The target is a T9SS type A sorting domain-containing protein from Soonwooa sp., possibly a single domain of it.

Target sequence: MVASNGVKASKLTVNVYPNLVIDDINIDLRTSKDGVAKIELYSLDGKLLKYENENLSNGINHIKVVFAQAAKGTKNLILVINTPEGNRISKKLVIK

Starting antibody Fv (heavy chain H:, light chain L:, each numbered sequentially): VH: EVQLVESGGGLVQPGGSLRLSCAASGFTISTHRIHWVRQAPGKGLEWIGEIYAYVGGTNVHEKFKDRFTISVDKAKNSAYLQMNSLRAEDTAVYYCTREELRRGGIFTLSVWGQGTLVTVSS VL: DIQLTQSPSSLSASVGDRVTITCRASESVSYDDLNYLQWYQQKPGKAPKLLIYAASNLQSGVPSRFSGSGSGTDFTLTISSLQPEDFATYYCQQNLFPTTFGQGTKLEIK

Co-folded model of the target and the binder:
Amino acid sequence: MVASNGVKASKLTVNVYPNLVIDDINIDLRTSKDGVAKIELYSLDGKLLKYENENLSNGINHIKVVFAQAAKGTKNLILVINTPEGNRISKKLVIK
Amino acid sequence: EVQLVESGGGLVQPGGSLRLSCAASGFTISTHRIHWVRQAPGKGLEWIGEIYAYVGGTNVHEKFKDRFTISVDKAKNSAYLQMNSLRAEDTAVYYCTREELRRGGIFTLSVWGQGTLVTVSS
Amino acid sequence: DIQLTQSPSSLSASVGDRVTITCRASESVSYDDLNYLQWYQQKPGKAPKLLIYAASNLQSGVPSRFSGSGSGTDFTLTISSLQPEDFATYYCQQNLFPTTFGQGTKLEIK
């Protein structure tokens, strides 16, 4: 029997590494359907620095984002992952 | 100095069409997500959809997808809501609003226009 | 869609009262320790105004008598000492996809 019909555990899993970034950002992303993910990188004041589109498959996906030139001179960023399902997940990044 | 101004509301017959405008000043409209939100008289807020022209993307709620279209004209620094096949239940004040990113990574609807009234009546 | 249900739908209170409004989501709006839930105030004839973002963060320029708390599916907006200018309708909003709003709570001052 389902213990709680009003609250469901999300199957959306996003892991972003490394925590201290030099050149690349790695994203492990589980999706529930095929589609395009839109990966955005923002400064803390809300300026879009870089974006990429990634074609993903249902299941586990591994994405590498090369950001060095777009993020040059910035120590803190917001990574925004727009999933094929339509969700938008934010992660803070620290750049070395 | 950042502003949004809606226009184009008015009286329209059922089955008719209307295009609402959202003119931006103080920022470049295509570089932010713009949302349309409506409010029927005496009722709550209802999200219609969003557009983010810079990275390409329009999302219109499934409820409206077959009748409403959102677009941006960069030259006029404006967003538009095209409404077709209008019904009495589409009578509402229509707002455009701009997303803003907060330091924690949450986007908020912080800049709103004044709204424009659309009345659908025989 | 994630449905947001506010309680109460309306209430009357006196200046100086502590007021609590709840917002319950049909699914969790928390992900990775971030709450995708905001509170807005709307006065008659005006556009909504952001009060609280990410469940508990006070927007700049909003009086400190406003506060928010909660996570997952249950959230609360509190006004610690009600003022005459707080007469308004209050909405919660979640922005996991697609964005939805609560039905609103109309607050009347006695």

All structures and binding effects described here are computed, and none has been measured.

The first candidate carries H:Y54M, L:Y31Q, L:Y36E and L:F97S. Originally, H:Y54 touches target L48, L:Y31 hydrogen-bonds to the target backbone at L12 and V14, L:Y36 does so at S90, and L:F97 rests on target G86. Predicted binding is weaker. The pose shifts, L:Q31 takes over the S90 bond, and L:E36 holds no lasting contact. Losing the light chain's aromatic contacts probably contributes.

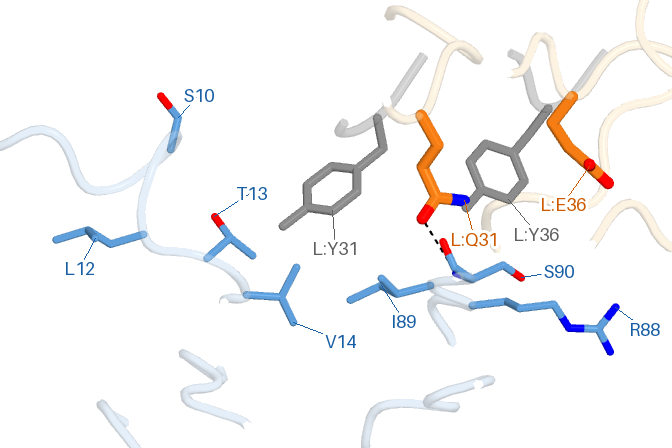
L:Y31Q and L:Y36E near target L12, V14 and S90, with old side chains gray, new ones orange and target residues blue. These views use one predicted model apiece and draw its polar contacts as dashes; the description keeps to bonds found in a majority of the models.

The next candidate pairs H:R33Y with H:G57E. H:R33 hydrogen-bonds to target N82 and lies against R88, while H:G57 grazes target K38. The pair is predicted to bind far worse than the start. No reliable pose emerges to show which mutation is responsible.

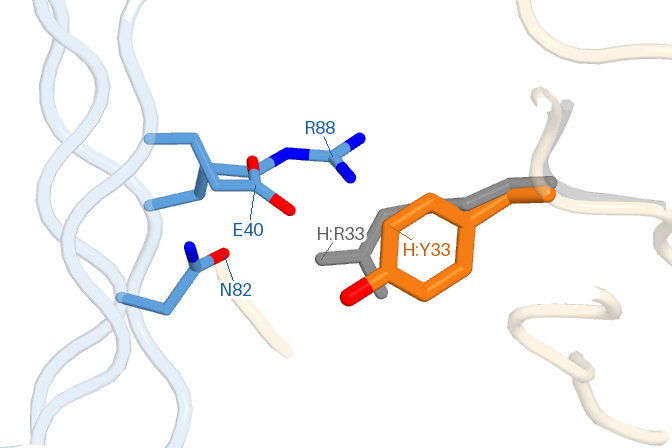
H:R33Y laid onto the earlier pose, near target E40, N82 and R88.

H:F107L and L:F97V replace two rings, the first lying against target Y42, V80 and R88, the second against G86. Predicted binding is much weaker. Both smaller side chains hardly reach the target and the pose moves, suggesting that they leave space unfilled.

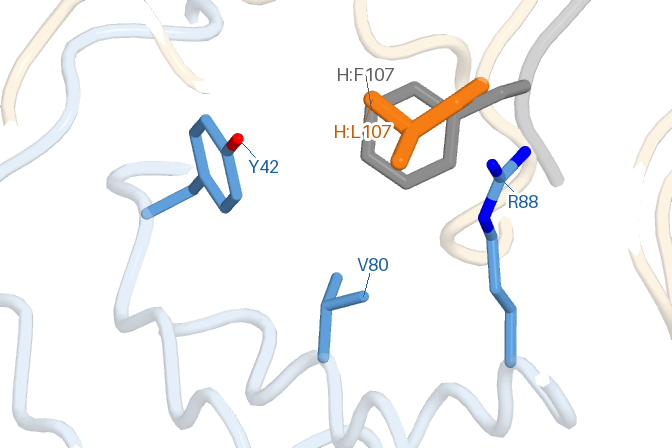
H:F107L beside target Y42, V80 and R88.

H:R33E, H:Y54D, L:Y31E and L:F97D put acids at positions that touch target R88, L48, L12 and G86, respectively. This candidate is predicted to bind far worse. It has no dependable pose, though charges are plausibly costly against the two leucines.

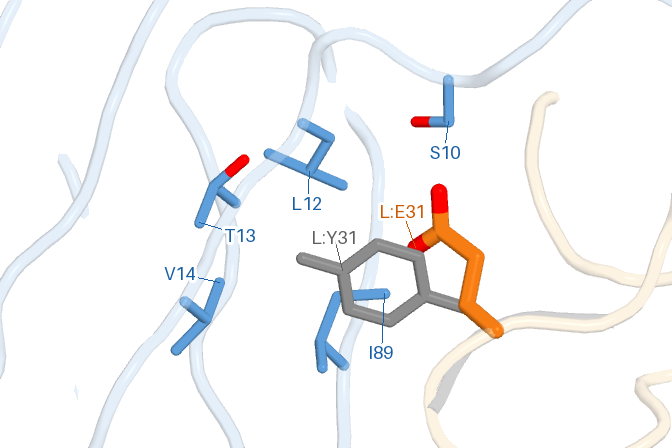
L:Y31E laid onto the earlier pose, near target L12, V14 and I89.

H:R33K, H:Y54F, H:F107Y and L:Y31I alter residues that contact target N82, L48, V80 and V14, respectively. Predicted binding is far weaker. Although the mutations are mostly conservative, the antibody cannot be placed with confidence, and the cause stays open.

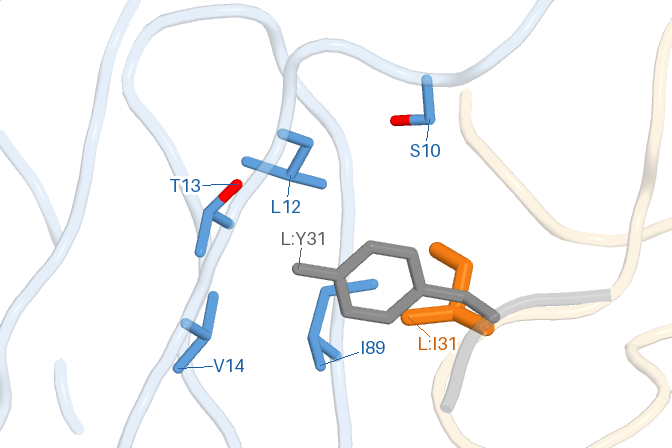
L:Y31I laid onto the earlier pose, near target L12, V14 and I89.

In CDR-L3, L:L96F changes a leucine that only brushes target N87, R88 and I89, and L:F97N replaces the ring on target G86. Predicted binding is stronger, and this candidate becomes the working design. L:F96 packs against target L12, N87 and I89 and forms a backbone hydrogen bond with R88, while L:N97 makes little contact. A ring may find more hydrophobic surface at L:96 than at L:97, though the mutations are not tested separately.

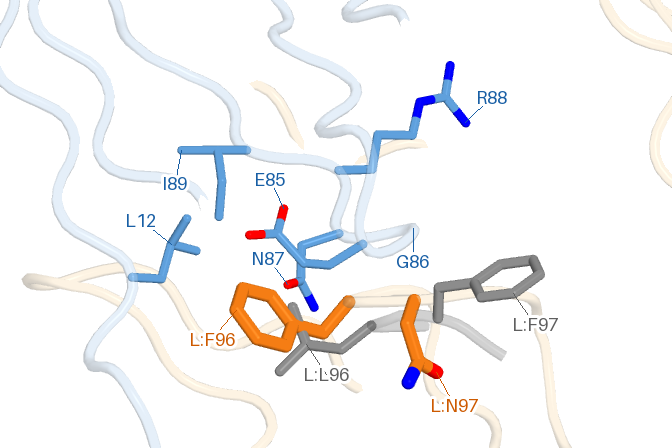
L:L96F and L:F97N beside target L12, G86, N87 and I89.

On that background, H:Y54E replaces a ring touching target L48 and Y51, and L:N95R lengthens a residue that skims target R88. The result is predicted to bind much worse. H:E54 loses the packing, L:R95 sits close to R88, and L:F96 loses its backbone bond. Both lost packing and charge repulsion are likely costs.

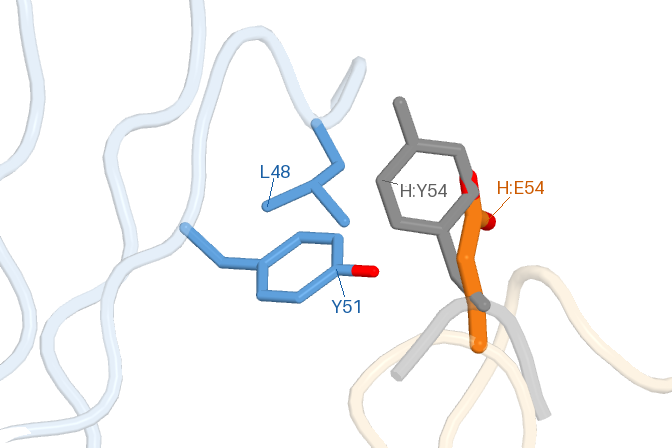
H:Y54E beside target L48 and Y51.

H:R33Y returns, now with L:N57T. In the working design, H:R33 forms a salt bridge with target E40 and also contacts N82 and R88, whereas L:N57 has no stable partner. Predicted binding is far weaker. No trustworthy pose results, so losing the salt bridge in these surroundings is only a possible cause.

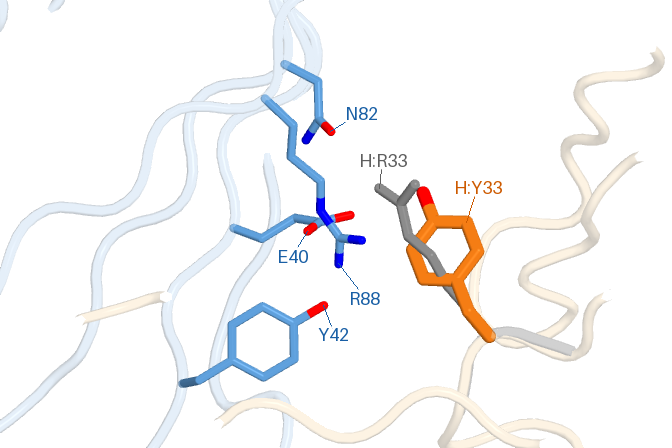
H:R33Y laid onto the earlier pose, near target E40, Y42, N82 and R88.

Next, H:F107L removes the ring against target Y42, V80 and R88, and L:Y31H replaces the tyrosine bonded to target L12 and V14. This candidate is predicted to bind worse. H:L107 only grazes V80, L:H31 keeps some packing without the hydrogen bonds, and H:E99 loses its salt bridge to R88. Leucine again seems too small at H:107.

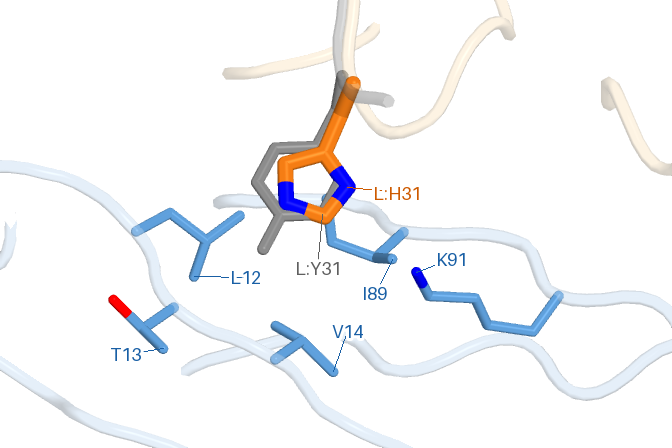
L:Y31H beside target L12, V14 and I89.

Another candidate combines H:Y54D, H:G104S, H:F107S and L:Y36R. The two heavy-chain rings cover the target around L48 and V80, H:G104 skims target I78 and S90, and L:Y36 bonds to the S90 backbone. Predicted binding is much weaker. There is no credible pose, but removing three rings probably sacrifices considerable packing.

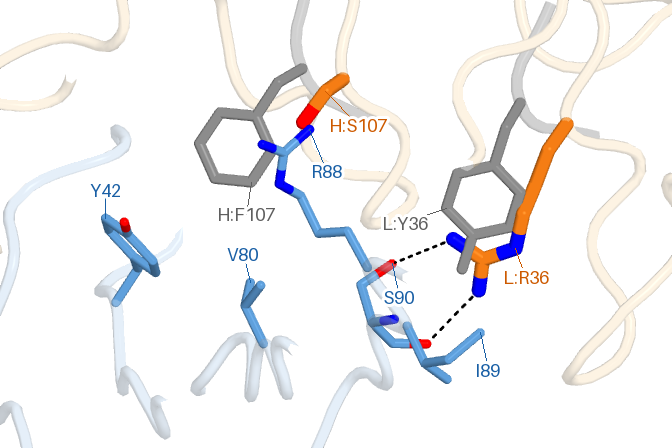
L:Y36R and H:F107S near target Y42, V80, R88 and S90.

H:E99W and L:Y36Q change the acid paired with target R88 and the tyrosine bonded to target S90. The pair is predicted to bind far worse. The pose is uncertain, though tryptophan cannot offset the arginine's charge and glutamine may fall short of S90.

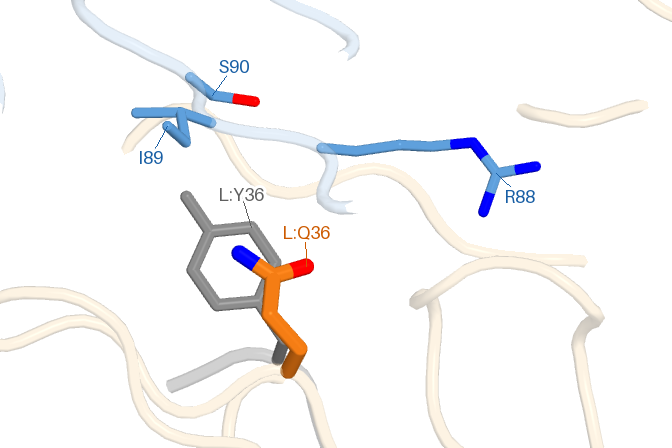
L:Y36Q near target R88, I89 and S90.

H:R33K shortens the partner of target E40, while H:L101H replaces a leucine nestled among target Y42, L44, G46 and I78. Much weaker binding is predicted. No convincing pose is found; histidine may be too polar for that patch, but the lysine could also be responsible.

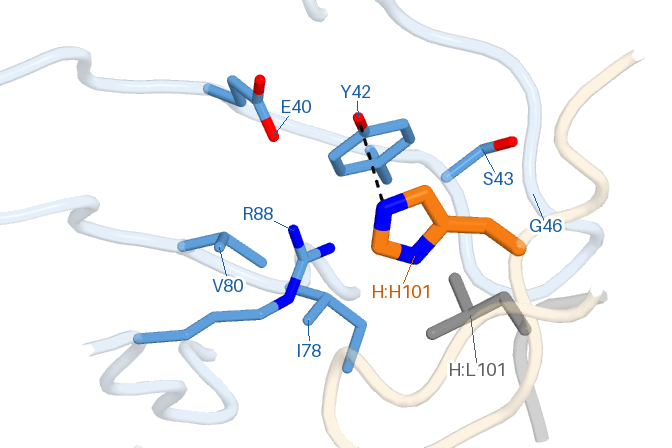
H:L101H near target Y42, G46 and I78.

H:G57N adds a side chain where glycine grazes target K38, and L:Y31F removes the hydroxyl from the tyrosine bonded to target L12 and V14. This candidate is predicted to bind better and becomes the working design. H:N57 hydrogen-bonds to target Y51, and L:F31 lies across target L12, T13, V14 and I89. The hydroxyl thus appears dispensable, although either mutation could supply the gain.

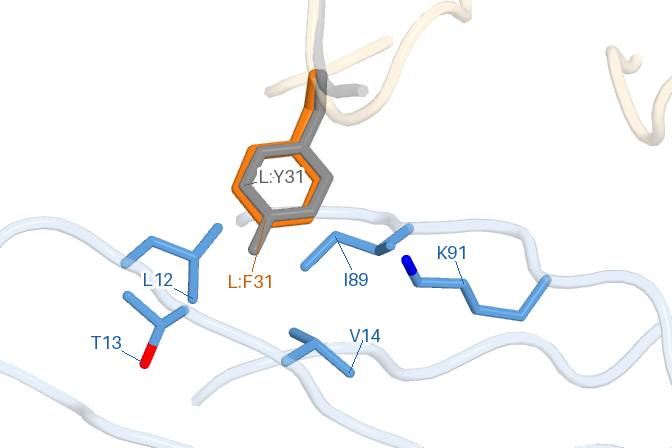
L:Y31F beside target L12, T13, V14 and I89.

H:L101A, H:G105Y, L:Y36L and L:N97E come next. H:L101 touches target L44, G46 and I78, H:G105 and L:Y36 both bond to target S90, and L:N97 now bonds to target E85 and N87. Predicted binding is far weaker. Without a reliable pose, lost packing and crowding near S90 are only conjectures.

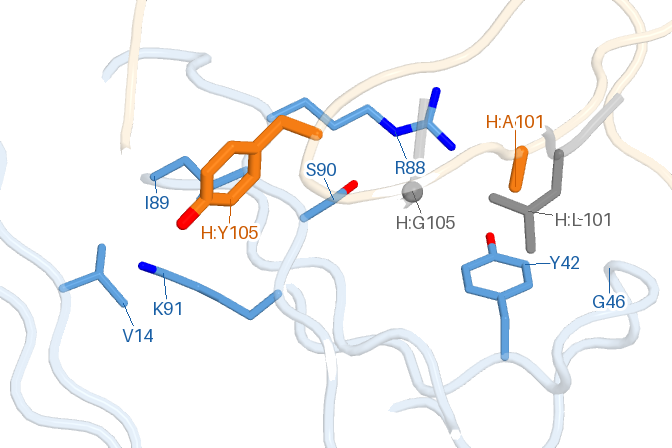
H:G105Y and H:L101A laid onto the earlier pose, near target Y42, G46 and S90.

H:R33Y is then combined with H:Y52F, H:V55T and L:P98L. Beforehand, H:R33 pairs with target E40 close to the like-charged R88, H:Y52 touches target Y42 and L48, H:V55 touches target Y51, and L:P98 has no lasting contact. Predicted binding is stronger, and all four mutations enter the working design. H:Y33 hydrogen-bonds to E40 and packs against R88 without the like charge. H:F52 covers E40, L48 and Y51, H:T55 stays on Y51, and L:L98 gains a backbone hydrogen bond with target G86, plausibly because leucine has the amide hydrogen that proline lacks. Given its two earlier outcomes, H:R33Y seems to depend on the accompanying mutations, perhaps H:Y52F, which also meets E40.

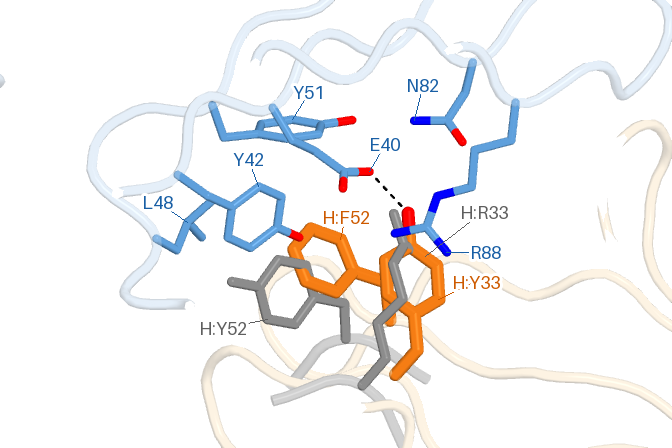
H:R33Y and H:Y52F beside target E40, L48, Y51 and R88.

The following candidate carries H:F52M, H:G105N, L:D32E and L:L98I. These alter the ring on target E40, L48 and Y51, the glycine bonded to S90, the acid paired with K91 and the leucine bonded to G86. It is predicted to bind much worse. H:N105 and L:E32 preserve their interactions, but H:M52 keeps only L48 and L:I98 loses the backbone bond, making these two the likelier causes.

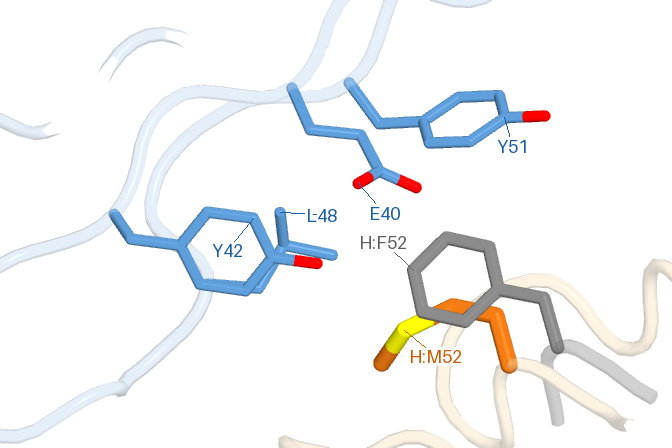
H:F52M beside target E40, L48 and Y51.

H:T31R changes a threonine resting on target L48, and H:F107W enlarges the ring against target Y42, V80 and R88. Predicted binding is essentially unchanged, so the working design stays. H:R31 hydrogen-bonds to the L48 backbone and H:W107 keeps the same partners, suggesting that a larger ring fits without clear benefit.

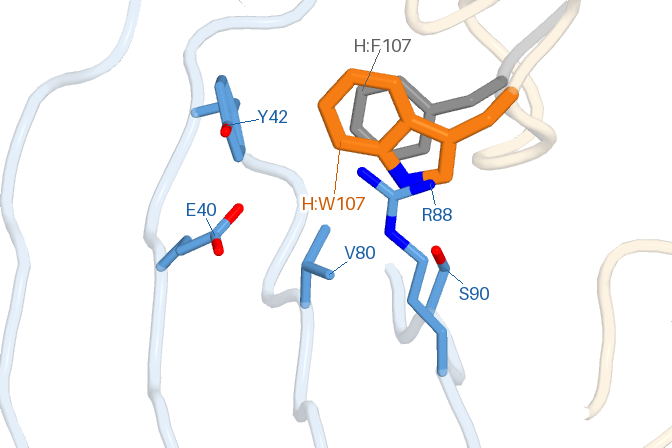
H:F107W beside target Y42, V80 and R88.

The best design overall carries H:R33Y, H:Y52F, H:V55T, H:G57N, L:Y31F, L:L96F, L:F97N and L:P98L. It is predicted to bind far better than the start, with a confidently modelled interface.

Final sequence: VH: EVQLVESGGGLVQPGGSLRLSCAASGFTISTHYIHWVRQAPGKGLEWIGEIFAYTGNTNVHEKFKDRFTISVDKAKNSAYLQMNSLRAEDTAVYYCTREELRRGGIFTLSVWGQGTLVTVSS VL: DIQLTQSPSSLSASVGDRVTITCRASESVSFDDLNYLQWYQQKPGKAPKLLIYAASNLQSGVPSRFSGSGSGTDFTLTISSLQPEDFATYYCQQNFNLTTFGQGTKLEIK

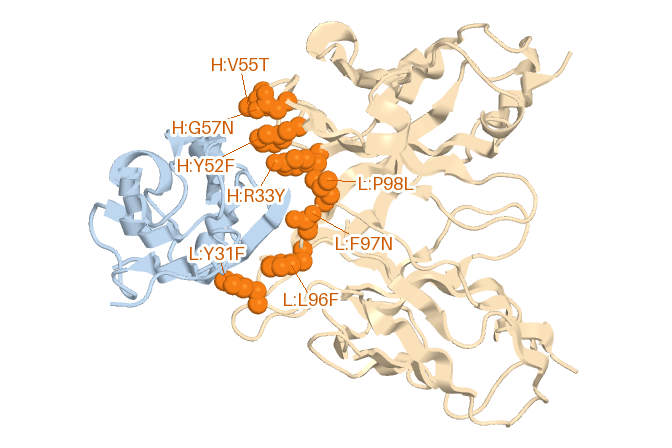
The final complex, with the target pale blue, the binder pale orange and side chains that differ from the start as orange spheres.

The predictions favor a binder that covers this target's exposed strands with rings and hydrogen-bonds to its backbone. L:F31 and L:F96 cover target L12 and I89, while H:F52 and H:Y54 cover target L48 and Y51. Around target Y42, the preference is for leucine at H:101 and phenylalanine or tryptophan at H:107. Acids at H:99 and L:32 pair with target R88 and K91, H:G105 and L:Y36 hold target S90, and L:F96, L:N97 and L:L98 bond along target E85 to R88. Tyrosine at H:33 suits target E40 and R88, but is favored only alongside the mutations adopted with it.

The predictions disfavor shrinking H:107, replacing the rings at H:52, H:54, L:31 or L:36 with charged or nonaromatic side chains, removing the acid at H:99, and adding positive charge beside target R88. Every candidate changes several residues, so each single-position preference remains an inference.